Target, galectin from Actinomycetes (the sequence may be one domain of it): MNEYFYFEVGQYERHLVEYHYDRMWGRVRITVDHHPVVQSSLLLSFAMTKRFEFTVGHQERHHVIIDKTRKVLLAGFRPSTYNVYVDGRFAFAHEAV
Starting binder, an antibody Fv with a heavy (H:) and a light (L:) variable domain, each numbered sequentially: VH: DVHLQESGPGLVKPSQSLSLTCYVTGYSITSFYDLTWIRQFPGNKLEWMGYIFYNGITYYNPSLKNRISITRDTSKNQFFLKLNSVTAEDTASYYCAALPLVNTPNGYYWGQGTTLTVSS VL: QIVLTQSPAIMSASPGEKVTLTCSASSTVNTGFLYWYQQKPGSSPKLWIYSASNLASGVPARFSGSGSGTSYSLTISSLEAEDGASYFCHQGSLVPDTFGGGTKLEIK

A model of the two together, with the target as the first chain:
Amino acid sequence: MNEYFYFEVGQYERHLVEYHYDRMWGRVRITVDHHPVVQSSLLLSFAMTKRFEFTVGHQERHHVIIDKTRKVLLAGFRPSTYNVYVDGRFAFAHEAV
Amino acid sequence: DVHLQESGPGLVKPSQSLSLTCYVTGYSITSFYDLTWIRQFPGNKLEWMGYIFYNGITYYNPSLKNRISITRDTSKNQFFLKLNSVTAEDTASYYCAALPLVNTPNGYYWGQGTTLTVSS
Amino acid sequence: QIVLTQSPAIMSASPGEKVTLTCSASSTVNTGFLYWYQQKPGSSPKLWIYSASNLASGVPARFSGSGSGTSYSLTISSLEAEDGASYFCHQGSLVPDTFGGGTKLEIK
Repeated sequence: MNEYFYFEVGQYERHLVEYHYDRMWGRVRITVDHHPVVQSSLLLSFAMTKRFEFTVGHQERHHVIIDKTRKVLLAGFRPSTYNVYVDGRFAFAHEAV
Repeated sequence: DVHLQESGPGLVKPSQSLSLTCYVTGYSITSFYDLTWIRQFPGNKLEWMGYIFYNGITYYNPSLKNRISITRDTSKNQFFLKLNSVTAEDTASYYCAALPLVNTPNGYYWGQGTTLTVSS
Repeated sequence: QIVLTQSPAIMSASPGEKVTLTCSASSTVNTGFLYWYQQKPGSSPKLWIYSASNLASGVPARFSGSGSGTSYSLTISSLEAEDGASYFCHQGSLVPDTFGGGTKLEIK
């Protein structure tokens, strides 16, 4: 099962952020305009919340945080919840199915 | 750890071109970084000169348009500044710098700087 | 272009005093990209504060940063002799990047 969501960042300079998570292998992939910025494995991670932070934009910059929260310890096969922040302000939550 | 080091001629005559090299170690310049040149005039005023973004696109300070070029050689992990038609007003310390874009921005990594004097 | 104004250009204070340096912006700056640098003669600028309020590695706890929008400050709670330097603010949220003119802090 894969978890996927996307959103745009920027007012005058817009960028597409895409998030992919492979529950089977614990692989995270985050892209900005199809350019990989995060590729990691959470297969052996025990943290209840994993934070991904990165900067988006060239002439107009924004700080993006994606917090991935697990339901229970070692919940690699269960759907996660996500909280997305832009410039330190909450933007939206995403509940994976 | 990221390290940047400028290299250049030290002295340039008016109307000639300035060329500087930034040597980057400890990180690939094709990674998620934006690269820039900044200069500091006598009297300590700082001026941002331009970016070469991680995707290779450049953006220059309008005050330097038509005179500035920033390029890179990813195989050598180096990037370059060229400034044409220099005058005494271009006398400054020149710094290369890098902005990491992943894993919490901690601001710019700066080189040591190199002083360039434009003199007749 | 966002103009950063630092005033005064030169400030003098004694060890033990509380010192506040200001940086005013002509329009709103994204606080996540507001930086402060310390520079001593003969050295490059050193990152001192990032994201308006976070201390860079190795910066003494007597330093703090605050502000949002168009008004930012760097505060030294109890001045030490080693704090004599020039301090610059920098915004990197909207190109072109801009720097304040700096405040030179002299120790009496």

All structures and binding effects described here are computed, not measured, and only experiments could confirm them.

## Variant 1: H:D34→P and H:Y108→H

This variant changes two heavy-chain residues, H:D34→P in CDR-H1 and H:Y108→H in CDR-H3. It ranks far worse than the template, here the starting binder, which therefore stays in place. In the template, H:D34 forms a salt bridge with target R61, and H:Y108 adds a hydrogen bond to the same arginine. The model cannot place the variant reliably, so its new contacts can't be read. Proline carries no charge and cannot replace the salt bridge, which probably contributes to the drop, but the two mutations are not separated.

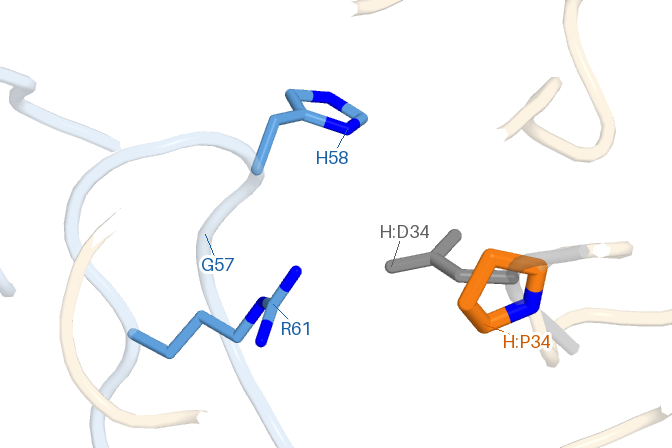
Close-up of H:D34→P with target G57, H58 and R61; the old side chain is gray, the new one orange and the target's residues blue. Only one of the repeated predictions is pictured each time, with dashes for its possible hydrogen bonds; the text goes by what most predictions agree on, which may be fewer bonds.

## Variant 2: H:F32→V and L:V95→I

The mutations here are H:F32→V in CDR-H1 and L:V95→I in CDR-L3. Together they are predicted to be severely damaging, and the template is unchanged. H:F32 lays its aromatic ring against target H35 and V37. L:V95 packs on target Q59 and pairs with it backbone to backbone. Again the model gives no trustworthy placement. Valine is smaller than phenylalanine and has no ring, so it likely covers H35 and V37 less well. How much L:V95→I adds to the loss is unknown.

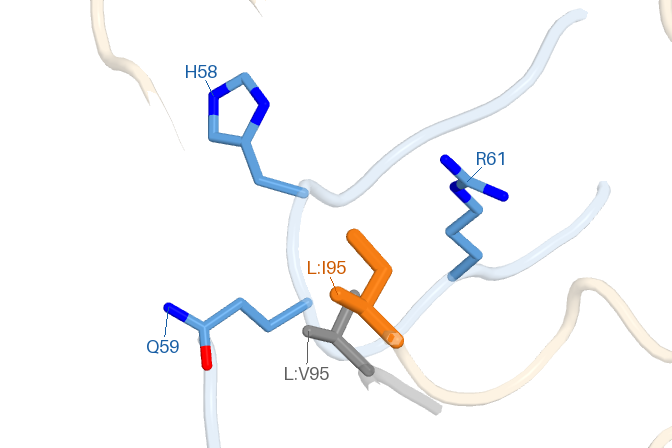
Close-up of L:V95→I with target H58, Q59 and R61.

## Variant 3: L:G32→Y

A single mutation, L:G32→Y, sits in CDR-L1. It scores above the template and is carried forward. Glycine has no side chain, and at this position it makes no steady contact with the target. Tyrosine packs on target H63, D87 and G88, extending the light chain's reach over that edge of the site. As this is the only mutation, the predicted gain belongs to it, and the likely reason is simply the added contact surface of a large aromatic side chain.

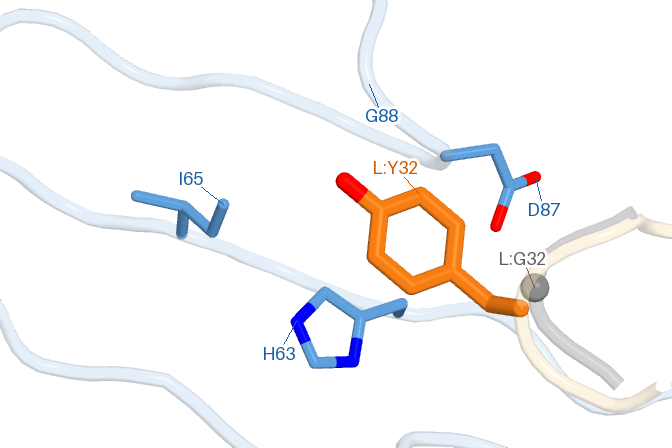
Close-up of L:G32→Y with target H63, I65, D87 and G88.

## Variant 4: H:L101→H

This variant carries one mutation in CDR-H3, H:L101→H. Predicted affinity decreases sharply, so the template keeps its leucine. H:L101 packs on target T55 and pairs with it through a backbone-to-backbone hydrogen bond. The histidine loses both contacts and packs on target V37 instead. The neighborhood rearranges too: H:Y33 now packs on T55 and bonds to the backbone of G57, while H:F32 leaves V37 and L:L94 leaves E60. The new contacts do not seem to make up for the lost pairing with T55.

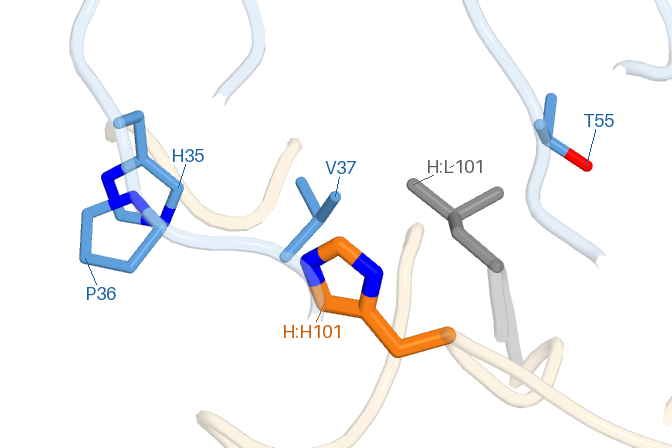
Close-up of H:L101→H with target H35, P36, V37 and T55.

## Variant 5: H:L101→V and L:Y32→F

Here H:L101→V is combined with L:Y32→F, which removes the hydroxyl from the tyrosine in CDR-L1. The pair ranks worse than the template and is not kept. L:F32 packs on the same target residues as the tyrosine did: H63, D87 and G88. H:V101, however, loses both the packing on T55 and the backbone pairing, and sits against V37. Valine is as greasy as leucine but smaller, so greasiness alone does not appear to be enough at H:101. The visible damage is there, although a cost from the missing hydroxyl can't be excluded.

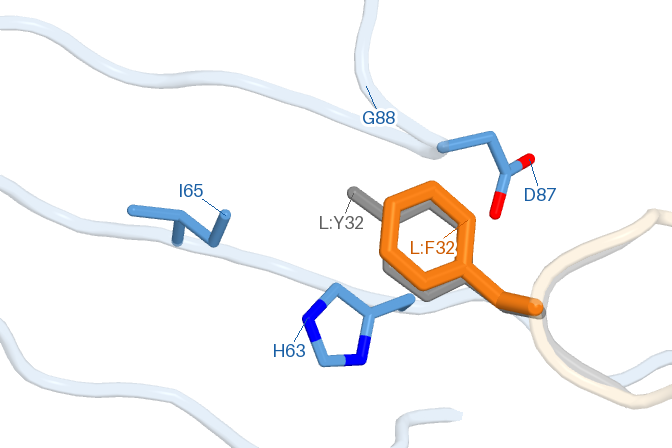
Close-up of L:Y32→F with target H63, I65, D87 and G88.

## Variant 6: H:L101→S and L:V95→S

Two serines come in together, H:L101→S in CDR-H3 and L:V95→S in CDR-L3. The variant scores below the template, which is retained. L:S95 still packs on target Q59 and keeps the backbone pairing. H:S101 loses its pairing with T55 and only grazes H35, V37 and F54. Other contacts shift as well: H:Y33 moves onto V56 and G57, while L:N30 gives up its bond to the backbone of R61. The small, polar serine probably fills the leucine's place poorly, but the pair is tested only as a pair.

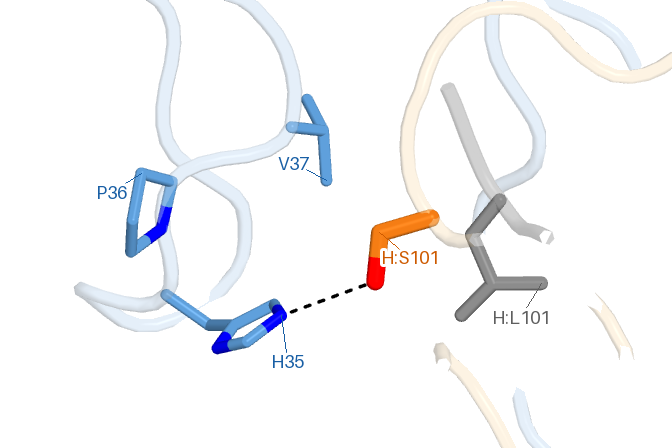
Close-up of H:L101→S with target H35, P36 and V37, the old binder laid onto the new pose.

## Variant 7: H:Y54→F and H:N55→K

These neighboring mutations, H:Y54→F and H:N55→K, lie in CDR-H2. The result is predicted to be strongly damaging, and the template stands. H:Y54 packs on target H35 and H58, and H:N55 hydrogen-bonds to H58. Afterwards neither position touches H58: the phenylalanine lies loosely near H35, P36 and V37, and the lysine packs on H35. H:Y51 also loses its hydrogen bond to R61. Losing the grip on H58 is a plausible cause, though the data don't say which mutation starts it.

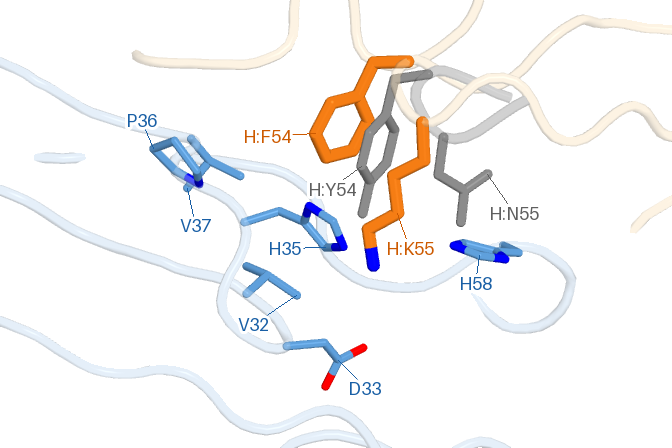
Close-up of H:Y54→F and H:N55→K with target V32, D33, H35, P36, V37 and H58.

## Variant 8: L:G92→S and L:L94→R

Both mutations, L:G92→S and L:L94→R, fall in CDR-L3. This variant ranks better than the template and replaces it. L:S92 keeps the hydrogen bond that the glycine's backbone makes to target R61. L:L94 packs on E60, whereas L:R94 lies lightly against Y12, Q59 and E60. Arginine's positive charge near the acidic E60 may help. Yet H:Y108 and L:N30 each lose a hydrogen bond to R61, so the contacts explain the gain only in part, and credit can't be divided between the two mutations.

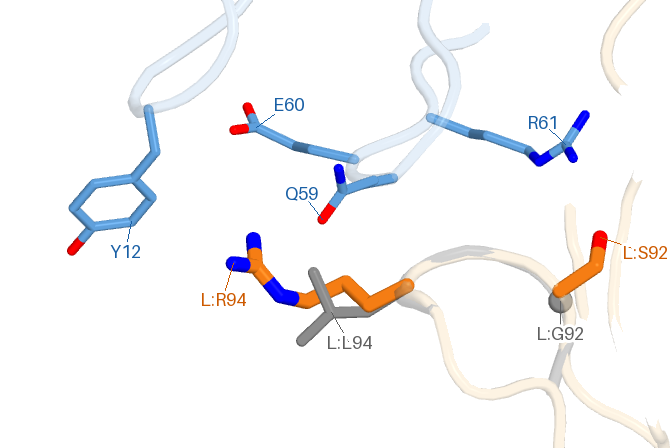
Close-up of L:G92→S and L:L94→R with target Y12, Q59, E60 and R61.

## Variant 9: H:F53→Q and L:N30→S

This variant joins H:F53→Q in CDR-H2 to L:N30→S in CDR-L1. Predicted affinity decreases, and the template does not change. H:Q53 still packs on target H58 and even adds a hydrogen bond to it. On the light chain, L:N30 bonds to D87, while the shorter serine merely grazes it. H:Y54 also leaves H58, and H:F32 leaves P36. Some contacts are gained, including a salt bridge between L:D97 and R61, so the balance is mixed. The lost bond to D87 may matter, but neither mutation is isolated.

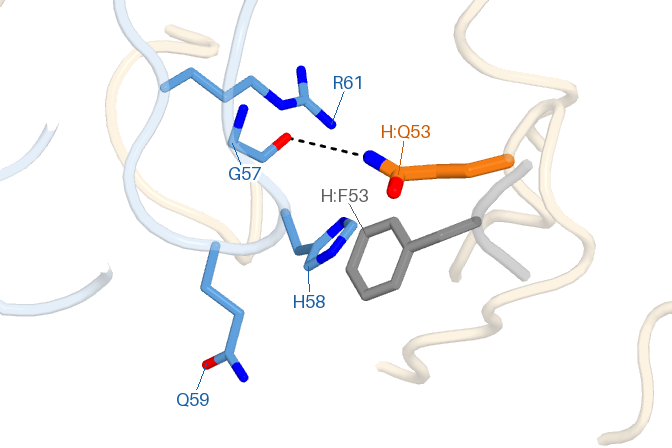
Close-up of H:F53→Q with target G57, H58, Q59 and R61.

## Variant 10: H:N103→H and L:N30→H

Two asparagines become histidines, H:N103→H in CDR-H3 and L:N30→H in CDR-L1. The variant scores far below the template and is set aside. On paper, both sites look intact. H:H103 keeps the backbone pairing with target E53 and also packs on it, and L:H30 packs on D87 and bonds to its backbone. The only listed loss is H:F32's packing on P36. These contacts do not account for so large a drop. Histidine is bulkier than asparagine, so strain in fitting it is possible but not shown.

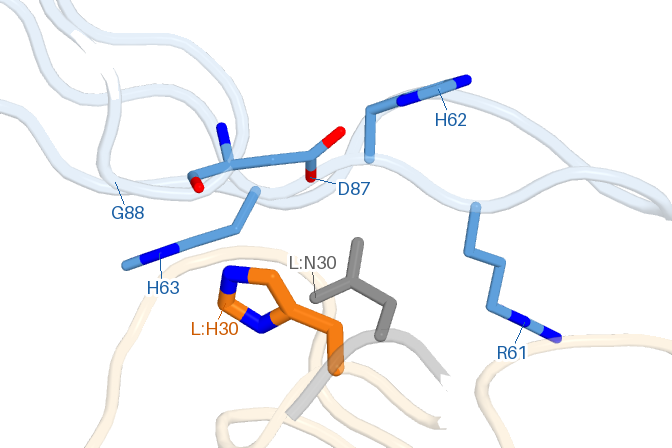
Close-up of L:N30→H with target R61, H62, H63, D87 and G88.

## Variant 11: H:F32→Y and H:N103→G

The mutations are H:F32→Y in CDR-H1 and H:N103→G in CDR-H3. The pair is predicted to be advantageous, and both mutations enter the template. H:F32 packs on target P36 and V37. H:Y32 packs on H35, V37 and T55, and its side chain hydrogen-bonds to the backbone of T55. H:G103 keeps the backbone pairing with E53, which needs no side chain. Tyrosine offers a ring plus a polar group, a likely source of the gain, but the glycine's share remains unknown.

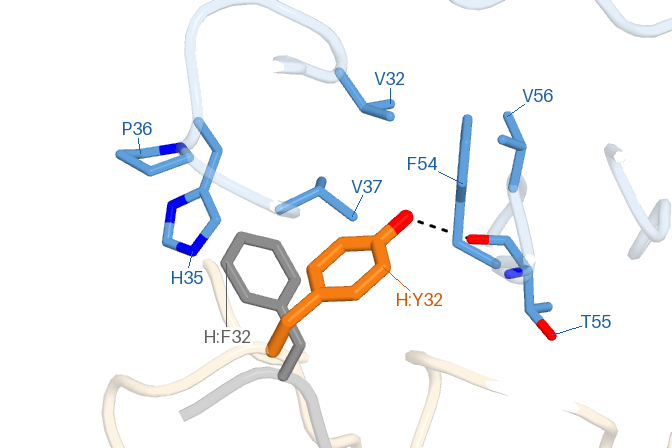
Close-up of H:F32→Y with target V32, H35, P36, V37, F54, T55 and V56.

## Variant 12: H:Y33→L

One mutation, H:Y33→L, is made in CDR-H1. It ranks level with the template, which is left as it is. Neither the tyrosine nor the leucine makes a steady contact with the target. That probably explains the flat result: where a side chain does not touch the target, changing it has little direct effect on the interface. H:Y33 does reach the target in some of the rearranged poses above, but not in this template.

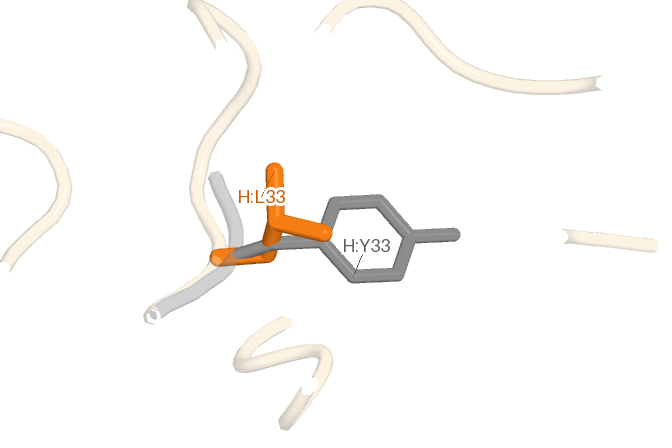
Close-up of H:Y33→L, with no target residue close enough to be drawn.

## Variant 13: H:Y33→L and L:T31→S

H:Y33→L returns, now with L:T31→S in CDR-L1. The pair is predicted to be tolerated, with no real change in rank, and the template stays. Threonine and serine are both small and polar, and neither makes a steady contact with the target at L:31. The heavy-chain position is equally silent. With no contact won or lost, a neutral outcome is what one would expect.

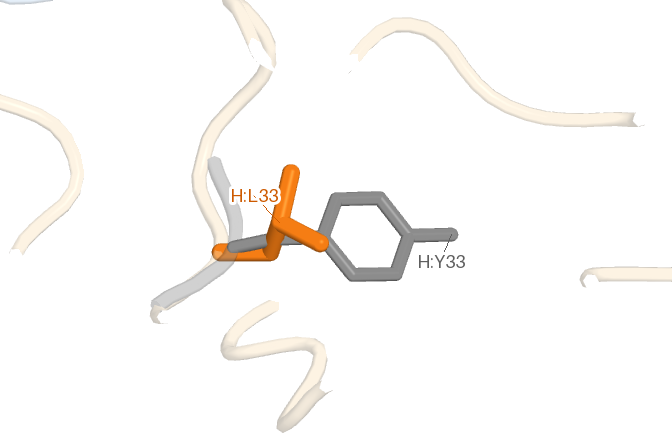
Close-up of H:Y33→L in the variant that also carries L:T31→S, with no target residue close enough to be drawn.

## Variant 14: H:N55→D and L:T31→S

This time L:T31→S accompanies H:N55→D in CDR-H2. The variant scores about the same as the template, and neither mutation is adopted. H:D55 preserves the hydrogen bond to target H58 that the asparagine makes, and H:I57 now packs on H58 as well. Aspartate is close to asparagine in size and is also polar, which may be why the swap is absorbed. The contrast is with lysine at this position, which loses H58 in a variant that falls far behind.

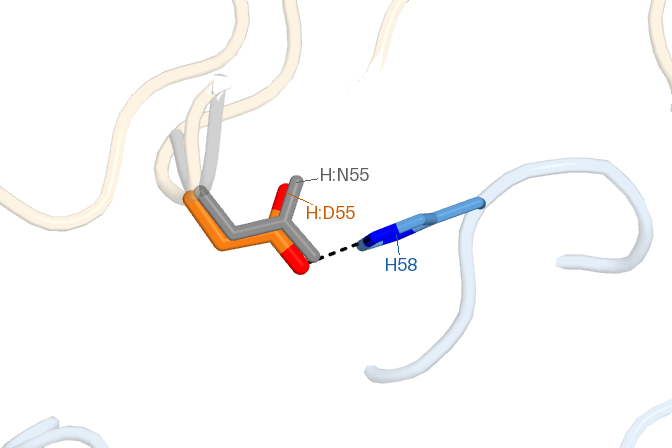
Close-up of H:N55→D with target H58.

## Variant 15: H:Y59→R and L:F33→L

The mutations are H:Y59→R in CDR-H2 and L:F33→L in CDR-L1. Predicted affinity decreases by a large margin, and the template holds. H:R59 still packs on target Q59. L:F33 is the bigger change: the phenylalanine packs on T55, R61, H62 and H63, and the leucine on R61 alone. Farther away, H:Y51 gives up its packing and hydrogen bond to R61, and H:Y32 leaves T55. Leucine lacks the broad aromatic ring, a likely part of the loss, though the arginine may contribute.

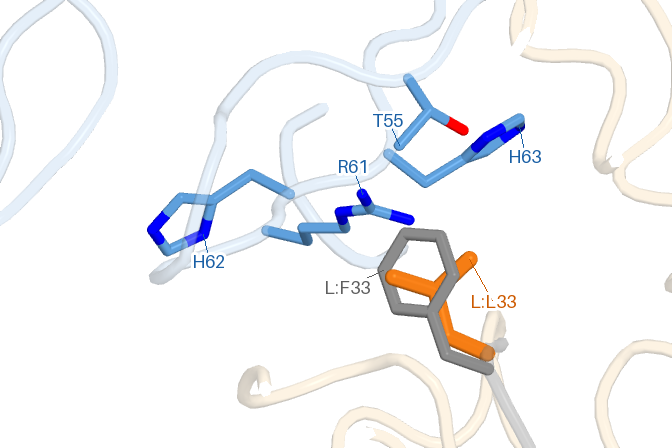
Close-up of L:F33→L with target T55, R61, H62 and H63.

## Variant 16: L:N30→K and L:Y32→S

Two CDR-L1 mutations are paired, L:N30→K and L:Y32→S. They leave the ranking essentially where it was, and the template is kept. L:K30 forms a salt bridge with target D87, packs on it, and hydrogen-bonds to H62 and the backbone of R61. L:S32 keeps H63 but loses D87 and G88, and H:Y51 loses its bond to R61. The lysine's opposite charge to D87 may offset what the smaller serine gives up, but only separate tests could show this.

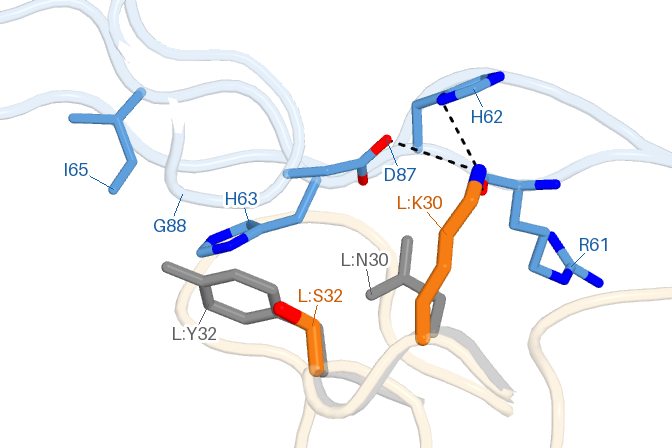
Close-up of L:N30→K and L:Y32→S with target R61, H62, H63, I65, D87 and G88.

## Variant 17: H:Y59→N and H:L99→F

H:Y59→N in CDR-H2 is combined with H:L99→F in CDR-H3. The variant ranks worse than the template, which remains unchanged. H:N59 exchanges the tyrosine's packing on target Q59 for a hydrogen bond. H:F99 brushes R61 as lightly as the leucine does. As in the variant with H:Y59→R, H:Y51 loses both contacts with R61, and H:Y32 leaves T55. Replacing the large aromatic ring at H:59 may disturb these neighbors, but H:L99→F is not ruled out.

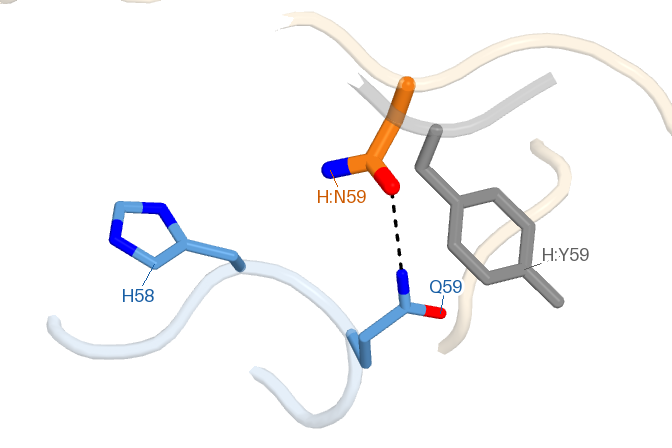
Close-up of H:Y59→N with target H58 and Q59.

## The final design

The last template is the overall best and ranks far above the starting binder. It carries L:G32→Y, L:G92→S, L:L94→R, H:F32→Y and H:N103→G: VH: DVHLQESGPGLVKPSQSLSLTCYVTGYSITSYYDLTWIRQFPGNKLEWMGYIFYNGITYYNPSLKNRISITRDTSKNQFFLKLNSVTAEDTASYYCAALPLVGTPNGYYWGQGTTLTVSS VL: QIVLTQSPAIMSASPGEKVTLTCSASSTVNTYFLYWYQQKPGSSPKLWIYSASNLASGVPARFSGSGSGTSYSLTISSLEAEDGASYFCHQSSRVPDTFGGGTKLEIK

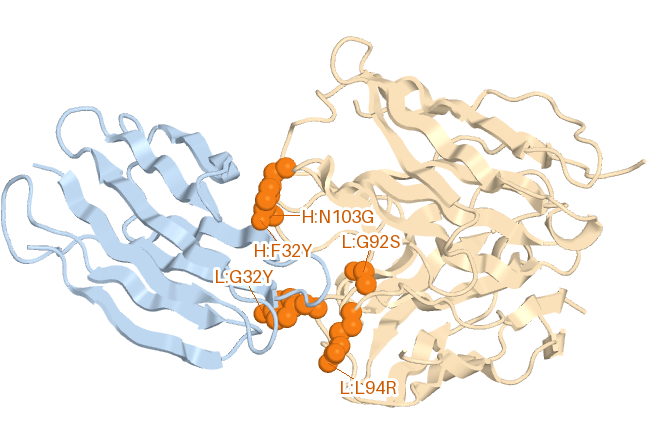
The whole final complex, with the target pale blue, the binder pale orange and the side chains that differ from the start shown as orange spheres.

## What this target wants from a binder

The predictions favor a binder that surrounds target R61. H:D34 supplies the opposite charge, H:Y51 packs and hydrogen-bonds, and the backbones of L:S92 and L:S93 add bonds. Keeping the acid at H:34 looks wise, although its loss is tested only alongside H:Y108→H. The bond from H:Y108 seems less essential, since a better-ranked variant lacks it.

Against H35, V37 and T55, an aromatic residue at H:32 is favored, with tyrosine in the best design. Leucine at H:101 has the firmest support: histidine alone is strongly damaging, and the variants with valine or serine also fall, each losing the pairing with T55. At H:103 the backbone does the work, so glycine suits and histidine is a risk.

Around H58 and Q59, the predictions favor tyrosine at H:54 and H:59 and a small polar residue at H:55, where aspartate is tolerated and lysine is best avoided. On the light chain, an aromatic at L:33 covers several target residues. Tyrosine at L:32 clearly improves on glycine, yet serine holds level when lysine at L:30 faces D87. Arginine at L:94, near E60, comes with a gain it shares with L:G92→S.

Positions H:33 and L:31 touch nothing steadily and accept the changes tried. Most other lessons rest on paired mutations, so single-mutation tests would be the natural way to sharpen them.